# Minibinder design against the flagellar protein FliL

Target, bacterial FliL: MLDAPAGNIKNGTPHQSESPTMPYALKHARQFAILLLALLTSPAWAEESADAAAQQDGVAYHPLEPDIITNYLSEGKTLGYVRVTVELMAENHGNLKLLETHDPLIRDAIIRLMGSKTAEQIKSLASREELRKECEAKVNELLVRETGKKAVKELIFTKFLYQ

Starting binder: MEEEPASMTYRERIREARRWLRRAKRAVRRLRARGEEEDARQLAANSLINLIDYYDVSPAEAIRLLREV

Computed backbone of the complex, before any changes:
Amino acid sequence: MLDAPAGNIKNGTPHQSESPTMPYALKHARQFAILLLALLTSPAWAEESADAAAQQDGVAYHPLEPDIITNYLSEGKTLGYVRVTVELMAENHGNLKLLETHDPLIRDAIIRLMGSKTAEQIKSLASREELRKECEAKVNELLVRETGKKAVKELIFTKFLYQ
Amino acid sequence: MEEEPASMTYRERIREARRWLRRAKRAVRRLRARGEEEDARQLAANSLINLIDYYDVSPAEAIRLLREV
Repeated sequence: MLDAPAGNIKNGTPHQSESPTMPYALKHARQFAILLLALLTSPAWAEESADAAAQQDGVAYHPLEPDIITNYLSEGKTLGYVRVTVELMAENHGNLKLLETHDPLIRDAIIRLMGSKTAEQIKSLASREELRKECEAKVNELLVRETGKKAVKELIFTKFLYQ
Repeated sequence: MEEEPASMTYRERIREARRWLRRAKRAVRRLRARGEEEDARQLAANSLINLIDYYDVSPAEAIRLLREV
């Protein structure tokens, strides 16, 4: 007597299917949708409005801290060392906030531009003003790309030491 | 470097470091999205150094922060 229960017994465990169940998909989809909504409703618009309102506060300065230190190729195979203190003048507090927000990008641009210079370009006083202008132009180029604004009115070397 | 002012707590320093790092990571992502991979790599390297040296974050903590933001 072999009463093969029609159940094939899978009835005892119909719950644990490896098929994609709704609970996991629904959780993931809702979390993903919330993240997408946060991205789509970016606070950037709200911040942009507040920044526009603050732009009328007058000139302000953003220091790049710490000092920028980089090497250059000195005589022969010896590496030279240059240390600069940089301040960025912004026309207003809205532009100042853009400098603060993009500080890492600005800092990197100056480090790499300084590092591309020859020993003569670092040591010459006449070349220093050209270097200042190049740094300012490069930083503003990047800021225009990122923000649409030429946010640096003037880049200033407040200290410039080399060895 | 024990040059940090007595008024800045560890938690405040980490908060500032995390905020700065978010800005750095955004810049890296934007460079990569434009195909500027070498620039992105250099920016990431300079940013990691700044996190360790200026914000006085240990290398282990810097790696942890990099993964969080």

All structures and binding effects here come from a computer model of the interface, not from experiment.

## The helices facing FliL P104 and D108

Round 1 makes the binder edits R23->Q and L43->I, and the predicted effect is strongly negative. In the starting design, R23 on helix 1 hydrogen-bonds to the backbone of FliL E100 and lies against its T101 and P104, while L43 on helix 2 rests on FliL P104 and D108. The model cannot place the variant reliably. Glutamine's shorter reach or isoleucine's branching near the backbone could spoil the fit, but neither is tested alone.

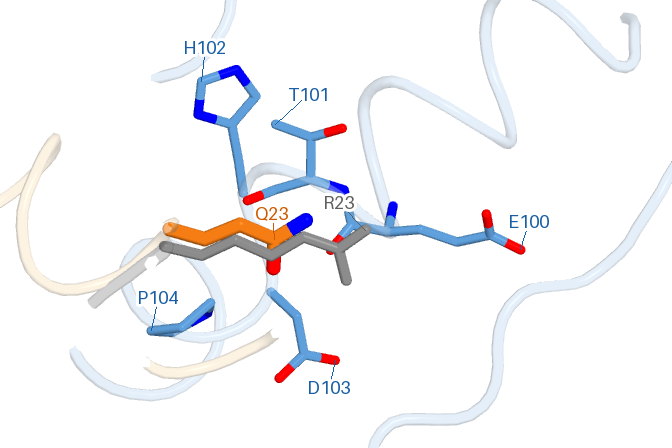
R23->Q overlaid on the earlier pose near FliL E100, T101 and P104, with the old side chain gray, the new one orange and target residues blue. Here and below, any dashes link polar atoms that lie close in one sampled model; some don't hold up in repeat predictions, and the text doesn't count them.

Round 2 pairs L43->R with N46->M on helix 2 and scores far below the starting design. N46 normally hydrogen-bonds to FliL D108 and leans on FliL I111. Methionine cannot replace that bond, and arginine puts a long, charged group where leucine covers the target's P104 ring. Either may be costly, though no dependable structure emerges to show which.

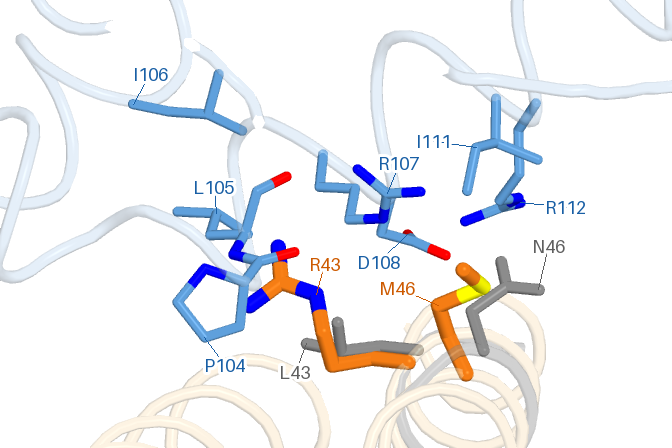
L43->R and N46->M overlaid on the earlier pose near FliL P104, D108 and I111.

In round 3, A27->T on helix 1 is predicted to impair binding severely. The alanine only grazes FliL L105, yet with threonine the binding geometry becomes uncertain. There may be too little room for a branched, polar side chain, and threonine is also less suited to a helix.

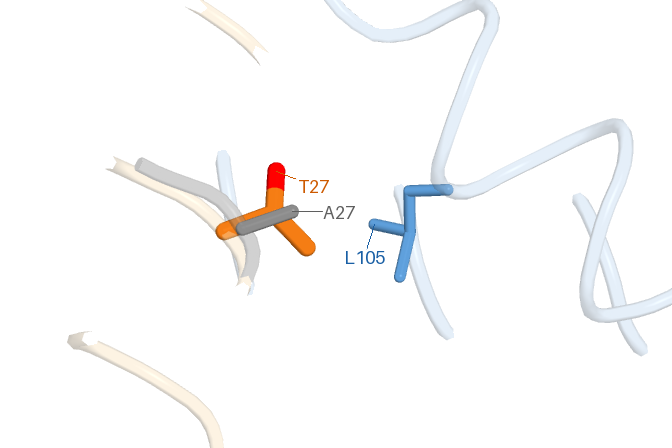
A27->T overlaid on the earlier pose beside FliL L105.

Round 4 combines R23->H with Q42->S, and predicted binding is improved, making this variant the current lead. H23 gives up arginine's hydrogen bond to FliL E100 but stays against the target's T101 and P104. On helix 2, Q42 simply rests against FliL R112, whereas S42 keeps that contact and hydrogen-bonds to both D108 and R112 of the target. A small hydroxyl side chain plausibly suits this charged pair. However, the edits arrive together and the binder shifts on the target, so neither can take the credit alone.

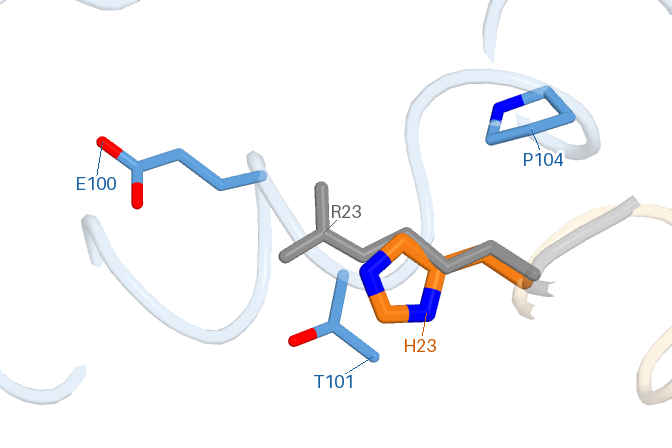
R23->H with FliL E100, T101 and P104.

## The patch around FliL P66 and D103, and positions off the interface

Round 5 introduces N50->F on helix 2, which is computed to be unfavorable. Asparagine just brushes FliL P66 and R107, and phenylalanine sits more fully against both. Meanwhile binder Y54, one turn along the helix, loses its packing against FliL E65. The new ring may gain contact at its neighbor's expense.

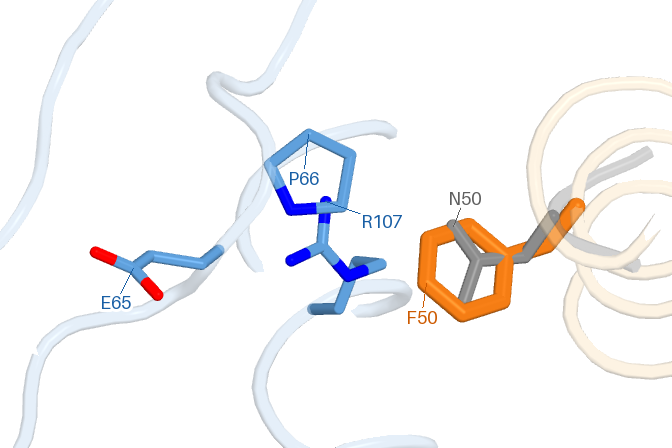
N50->F with FliL E65, P66 and R107.

With E3->Q and K25->M, round 6 scores above the current lead, and both edits are carried forward. Position 3 lies in a loop and position 25 in helix 1, and neither touches FliL consistently before or after. The contacts do not explain the gain.

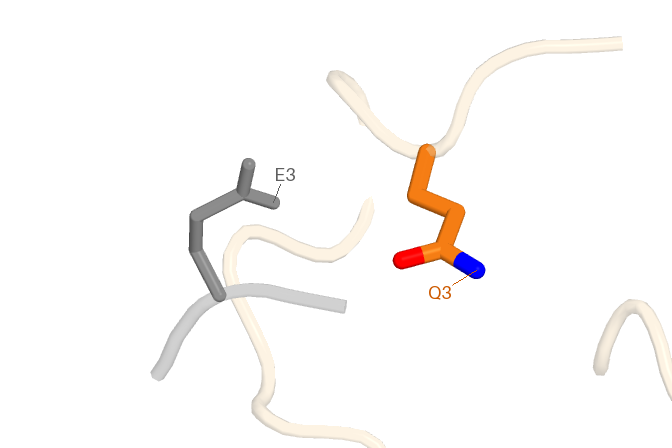
E3->Q, with the old binder overlaid on the new pose and no target residue close enough to draw.

Round 7 joins N50->F to Y54->R, and predicted binding is sharply reduced. F50 again settles against FliL P66 and R107. Y54 hydrogen-bonds to FliL E65 and lies across both E65 and P66, while R54 retains only the proline contact. Arginine might seem a natural partner for glutamate, but no salt bridge appears in the model.

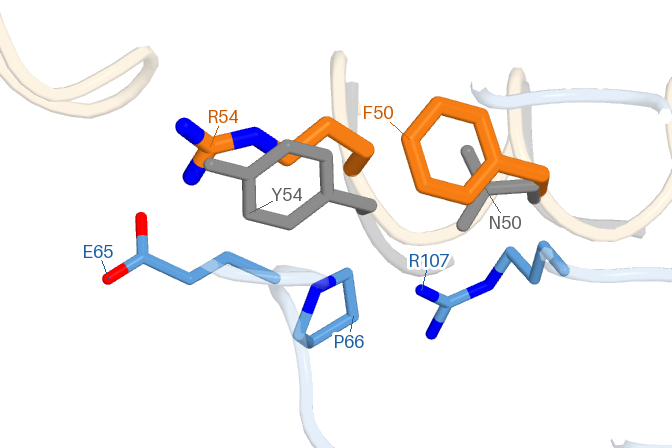
Y54->R and N50->F with FliL E65, P66 and R107.

Round 8 tries W20->Y on helix 1. Predicted binding is essentially unchanged, and the current lead keeps tryptophan. Both rings lie against FliL P104, but only W20 hydrogen-bonds to FliL D103. This suggests that an aromatic face on the proline matters more here than the hydrogen bond.

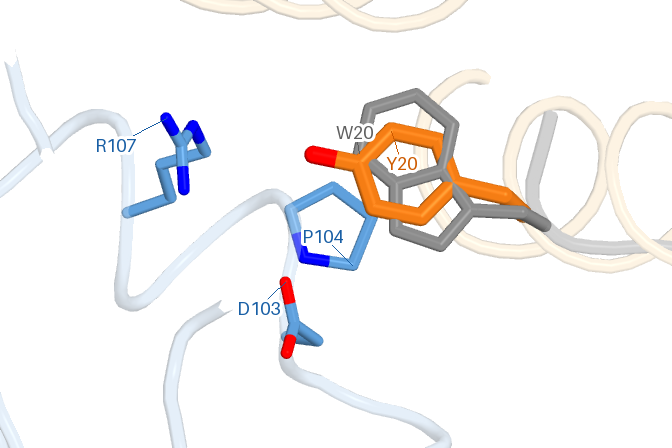
W20->Y with FliL D103, P104 and R107.

## Helix 2 and the loop leading into it

For round 9, the edits are E36->W and N46->R, and their predicted effect is strongly negative. Tryptophan removes the loop charge that forms a salt bridge with FliL R145. Arginine replaces a compact hydrogen-bond partner of FliL D108 and may crowd the site or repel the nearby FliL R112. The variant's placement is too uncertain to confirm either explanation.

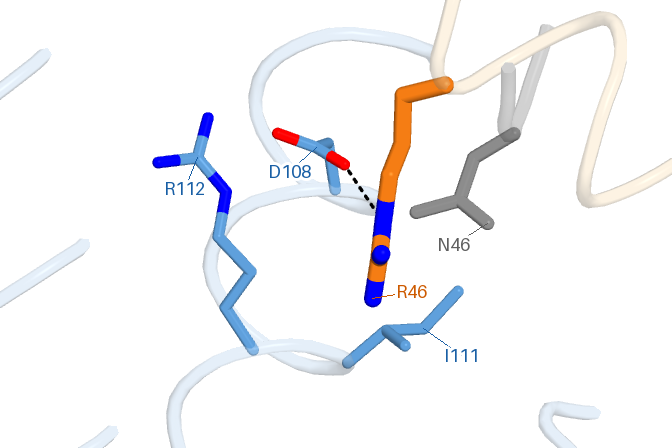
N46->R with FliL D108, I111 and R112.

Round 10, E36->Q with D39->L, scores far below the current lead. The original acids form salt bridges, E36 with FliL R145 and D39, on helix 2, with FliL R112. Both replacements are neutral, and the model finds no convincing arrangement for the complex. Lost charge pairing is a likely cause, although the share of each bridge is unknown.

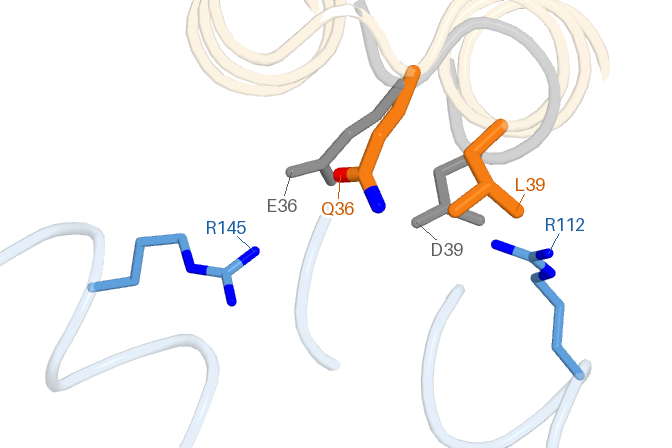
D39->L and E36->Q overlaid on the earlier pose near FliL R112 and R145.

In round 11, N50->F and L51->V are together computed to be highly unfavorable. F50 once more turns a light touch on FliL P66 and R107 into fuller contact, while position 51 on helix 2 has no lasting target contact with either side chain. Elsewhere, binder W20 trades its hydrogen bond to FliL D103 for packing against D103 and R107, and binder R34 stops resting on FliL R145. The disturbance appears to spread to helix 1.

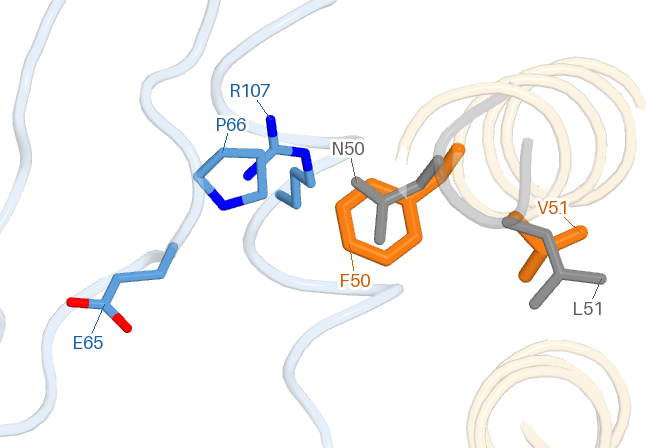
N50->F and L51->V with FliL E65, P66 and R107.

Round 12 applies N50->F alone, now with Q3 and M25 present, and predicted binding is greatly reduced. The ring makes the same added contact with FliL P66 and R107, with no evident loss elsewhere, so the contacts do not explain the drop. The Y54 change in round 5 therefore cannot be the whole story, and F50 by itself could account for the results of rounds 7 and 11.

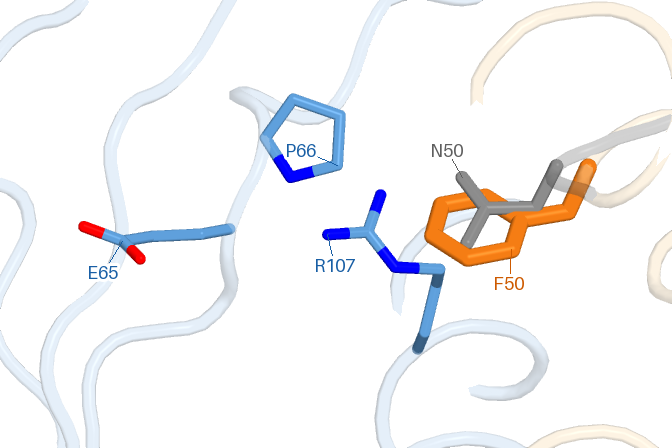
N50->F beside FliL E65, P66 and R107.

Round 13 makes E38->Y and S42->D on helix 2, a pair predicted to impair binding heavily. In the current lead, E38 skims FliL R112, and S42 lies against that arginine while hydrogen-bonding to FliL D108. The variant has no trustworthy bound structure. Aspartate would put a negative charge beside the target's D108, making repulsion plausible, but the bulky tyrosine may also contribute.

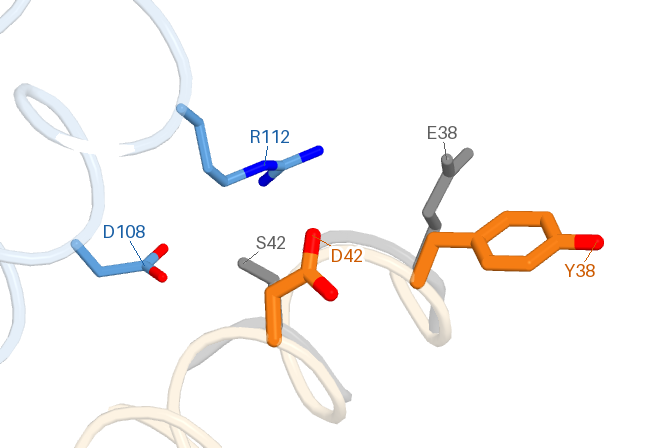
S42->D and E38->Y overlaid on the earlier pose near FliL D108 and R112.

## Contacts with FliL L105 and E65

Round 14 tests A27->T on the current lead, and the predicted effect is strongly negative. As in round 3, replacing the alanine that lightly meets FliL L105 leaves the model unable to settle on a complex. The same result in two backgrounds supports the idea that this position needs a small, helix-friendly residue.

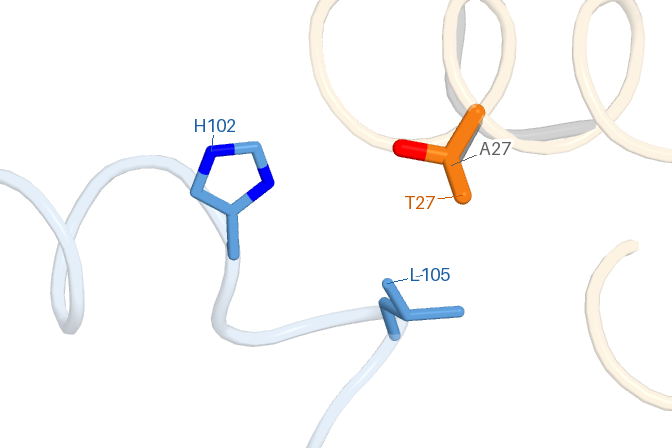
A27->T overlaid on the earlier pose near FliL H102 and L105.

Y54->R by itself, in round 15, scores far below the current lead. The edit removes the tyrosine that covers FliL E65 and P66 and hydrogen-bonds to E65, and the new contacts cannot be assigned reliably. Arginine is thus costly even without F50, perhaps because a flexible chain cannot reproduce the fit of a flat ring.

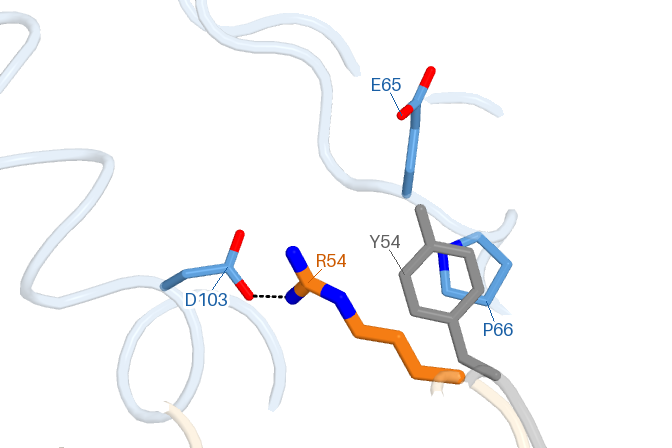
Y54->R with FliL E65, P66 and D103.

## The charged edge and the supporting scaffold

Round 16 makes R34->Q on helix 1, which is computed to be very unfavorable. R34 forms a salt bridge with FliL E146 and lies along FliL R145 despite their like charges. Q34 hardly reaches either. The bridge and the packing of the long side chain seem to outweigh any repulsion that the edit relieves.

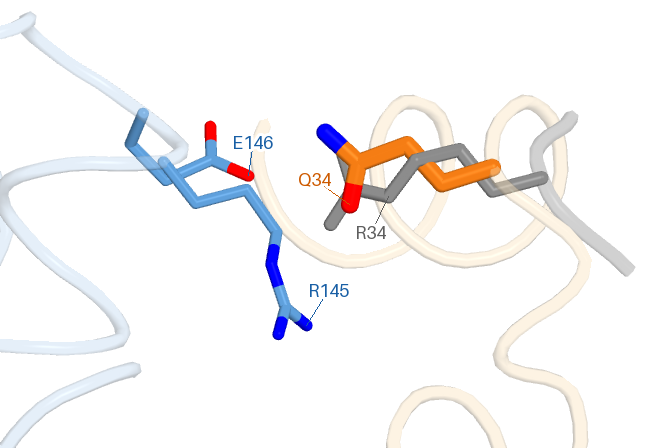
R34->Q with FliL R145 and E146.

In round 17, with E36->D and S42->A, predicted binding is steeply reduced. D36 keeps the negative charge but loses the salt bridge to FliL R145, presumably because it is one carbon shorter. A42 still touches FliL R112 but lacks the hydroxyl that bonds to FliL D108. Each modest edit removes a polar interaction, and their costs cannot be separated.

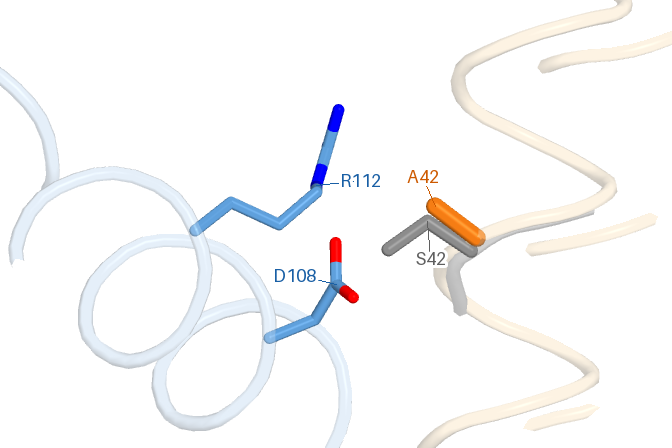
S42->A with FliL D108 and R112.

Round 18 introduces L66->A on binder helix 3. It is predicted to improve binding and joins the current lead. Neither leucine nor alanine makes a persistent contact with FliL, so any benefit is probably indirect, and the contacts do not reveal its source.

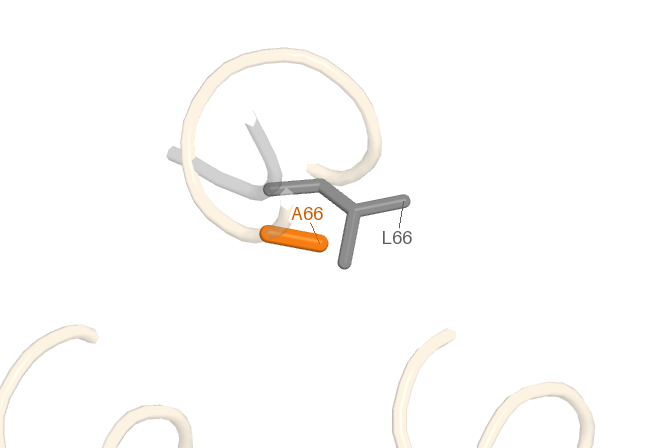
L66->A, with no target residue close enough to draw.

## The interface as a whole

The best design carries E3->Q, R23->H, K25->M, Q42->S and L66->A. Its predicted binding is greatly improved over the start, and its interface is modelled with confidence.

Best binder: MEQEPASMTYRERIREARRWLRHAMRAVRRLRARGEEEDARSLAANSLINLIDYYDVSPAEAIRLAREV

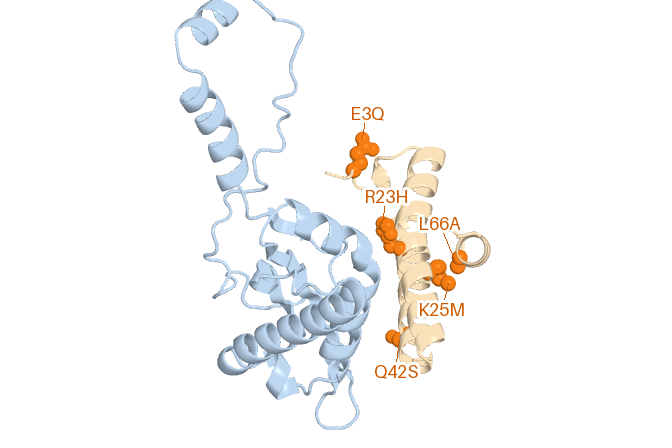
The whole final complex, with FliL pale blue, the binder pale orange and side chains that differ from the start as orange spheres.

The predictions favor a binder that surrounds FliL P104 with W20, H23, A24 and L43, with tyrosine an acceptable alternative at position 20. Beside this patch, they favor compact polar side chains, S42 and N46, that hydrogen-bond to FliL D108. At one edge, binder Y54 covers FliL E65 and P66. Its hydrogen bond is absent from the best design, which suggests that the ring is the important part.

The charged surface calls for opposite charges with enough reach. Binder R30 and R34 pair with FliL E146, binder E36 with FliL R145, and binder E38 and D39 with FliL R112.

Single edits argue against threonine at binder position 27, glutamine at 34, phenylalanine at 50 and arginine at 54. Paired edits warn, less directly, against neutralizing the acids, shortening E36, replacing L43 or N46, and putting aspartate or alanine at 42. Positions away from the interface also merit testing, since edits there can improve predicted binding without touching FliL.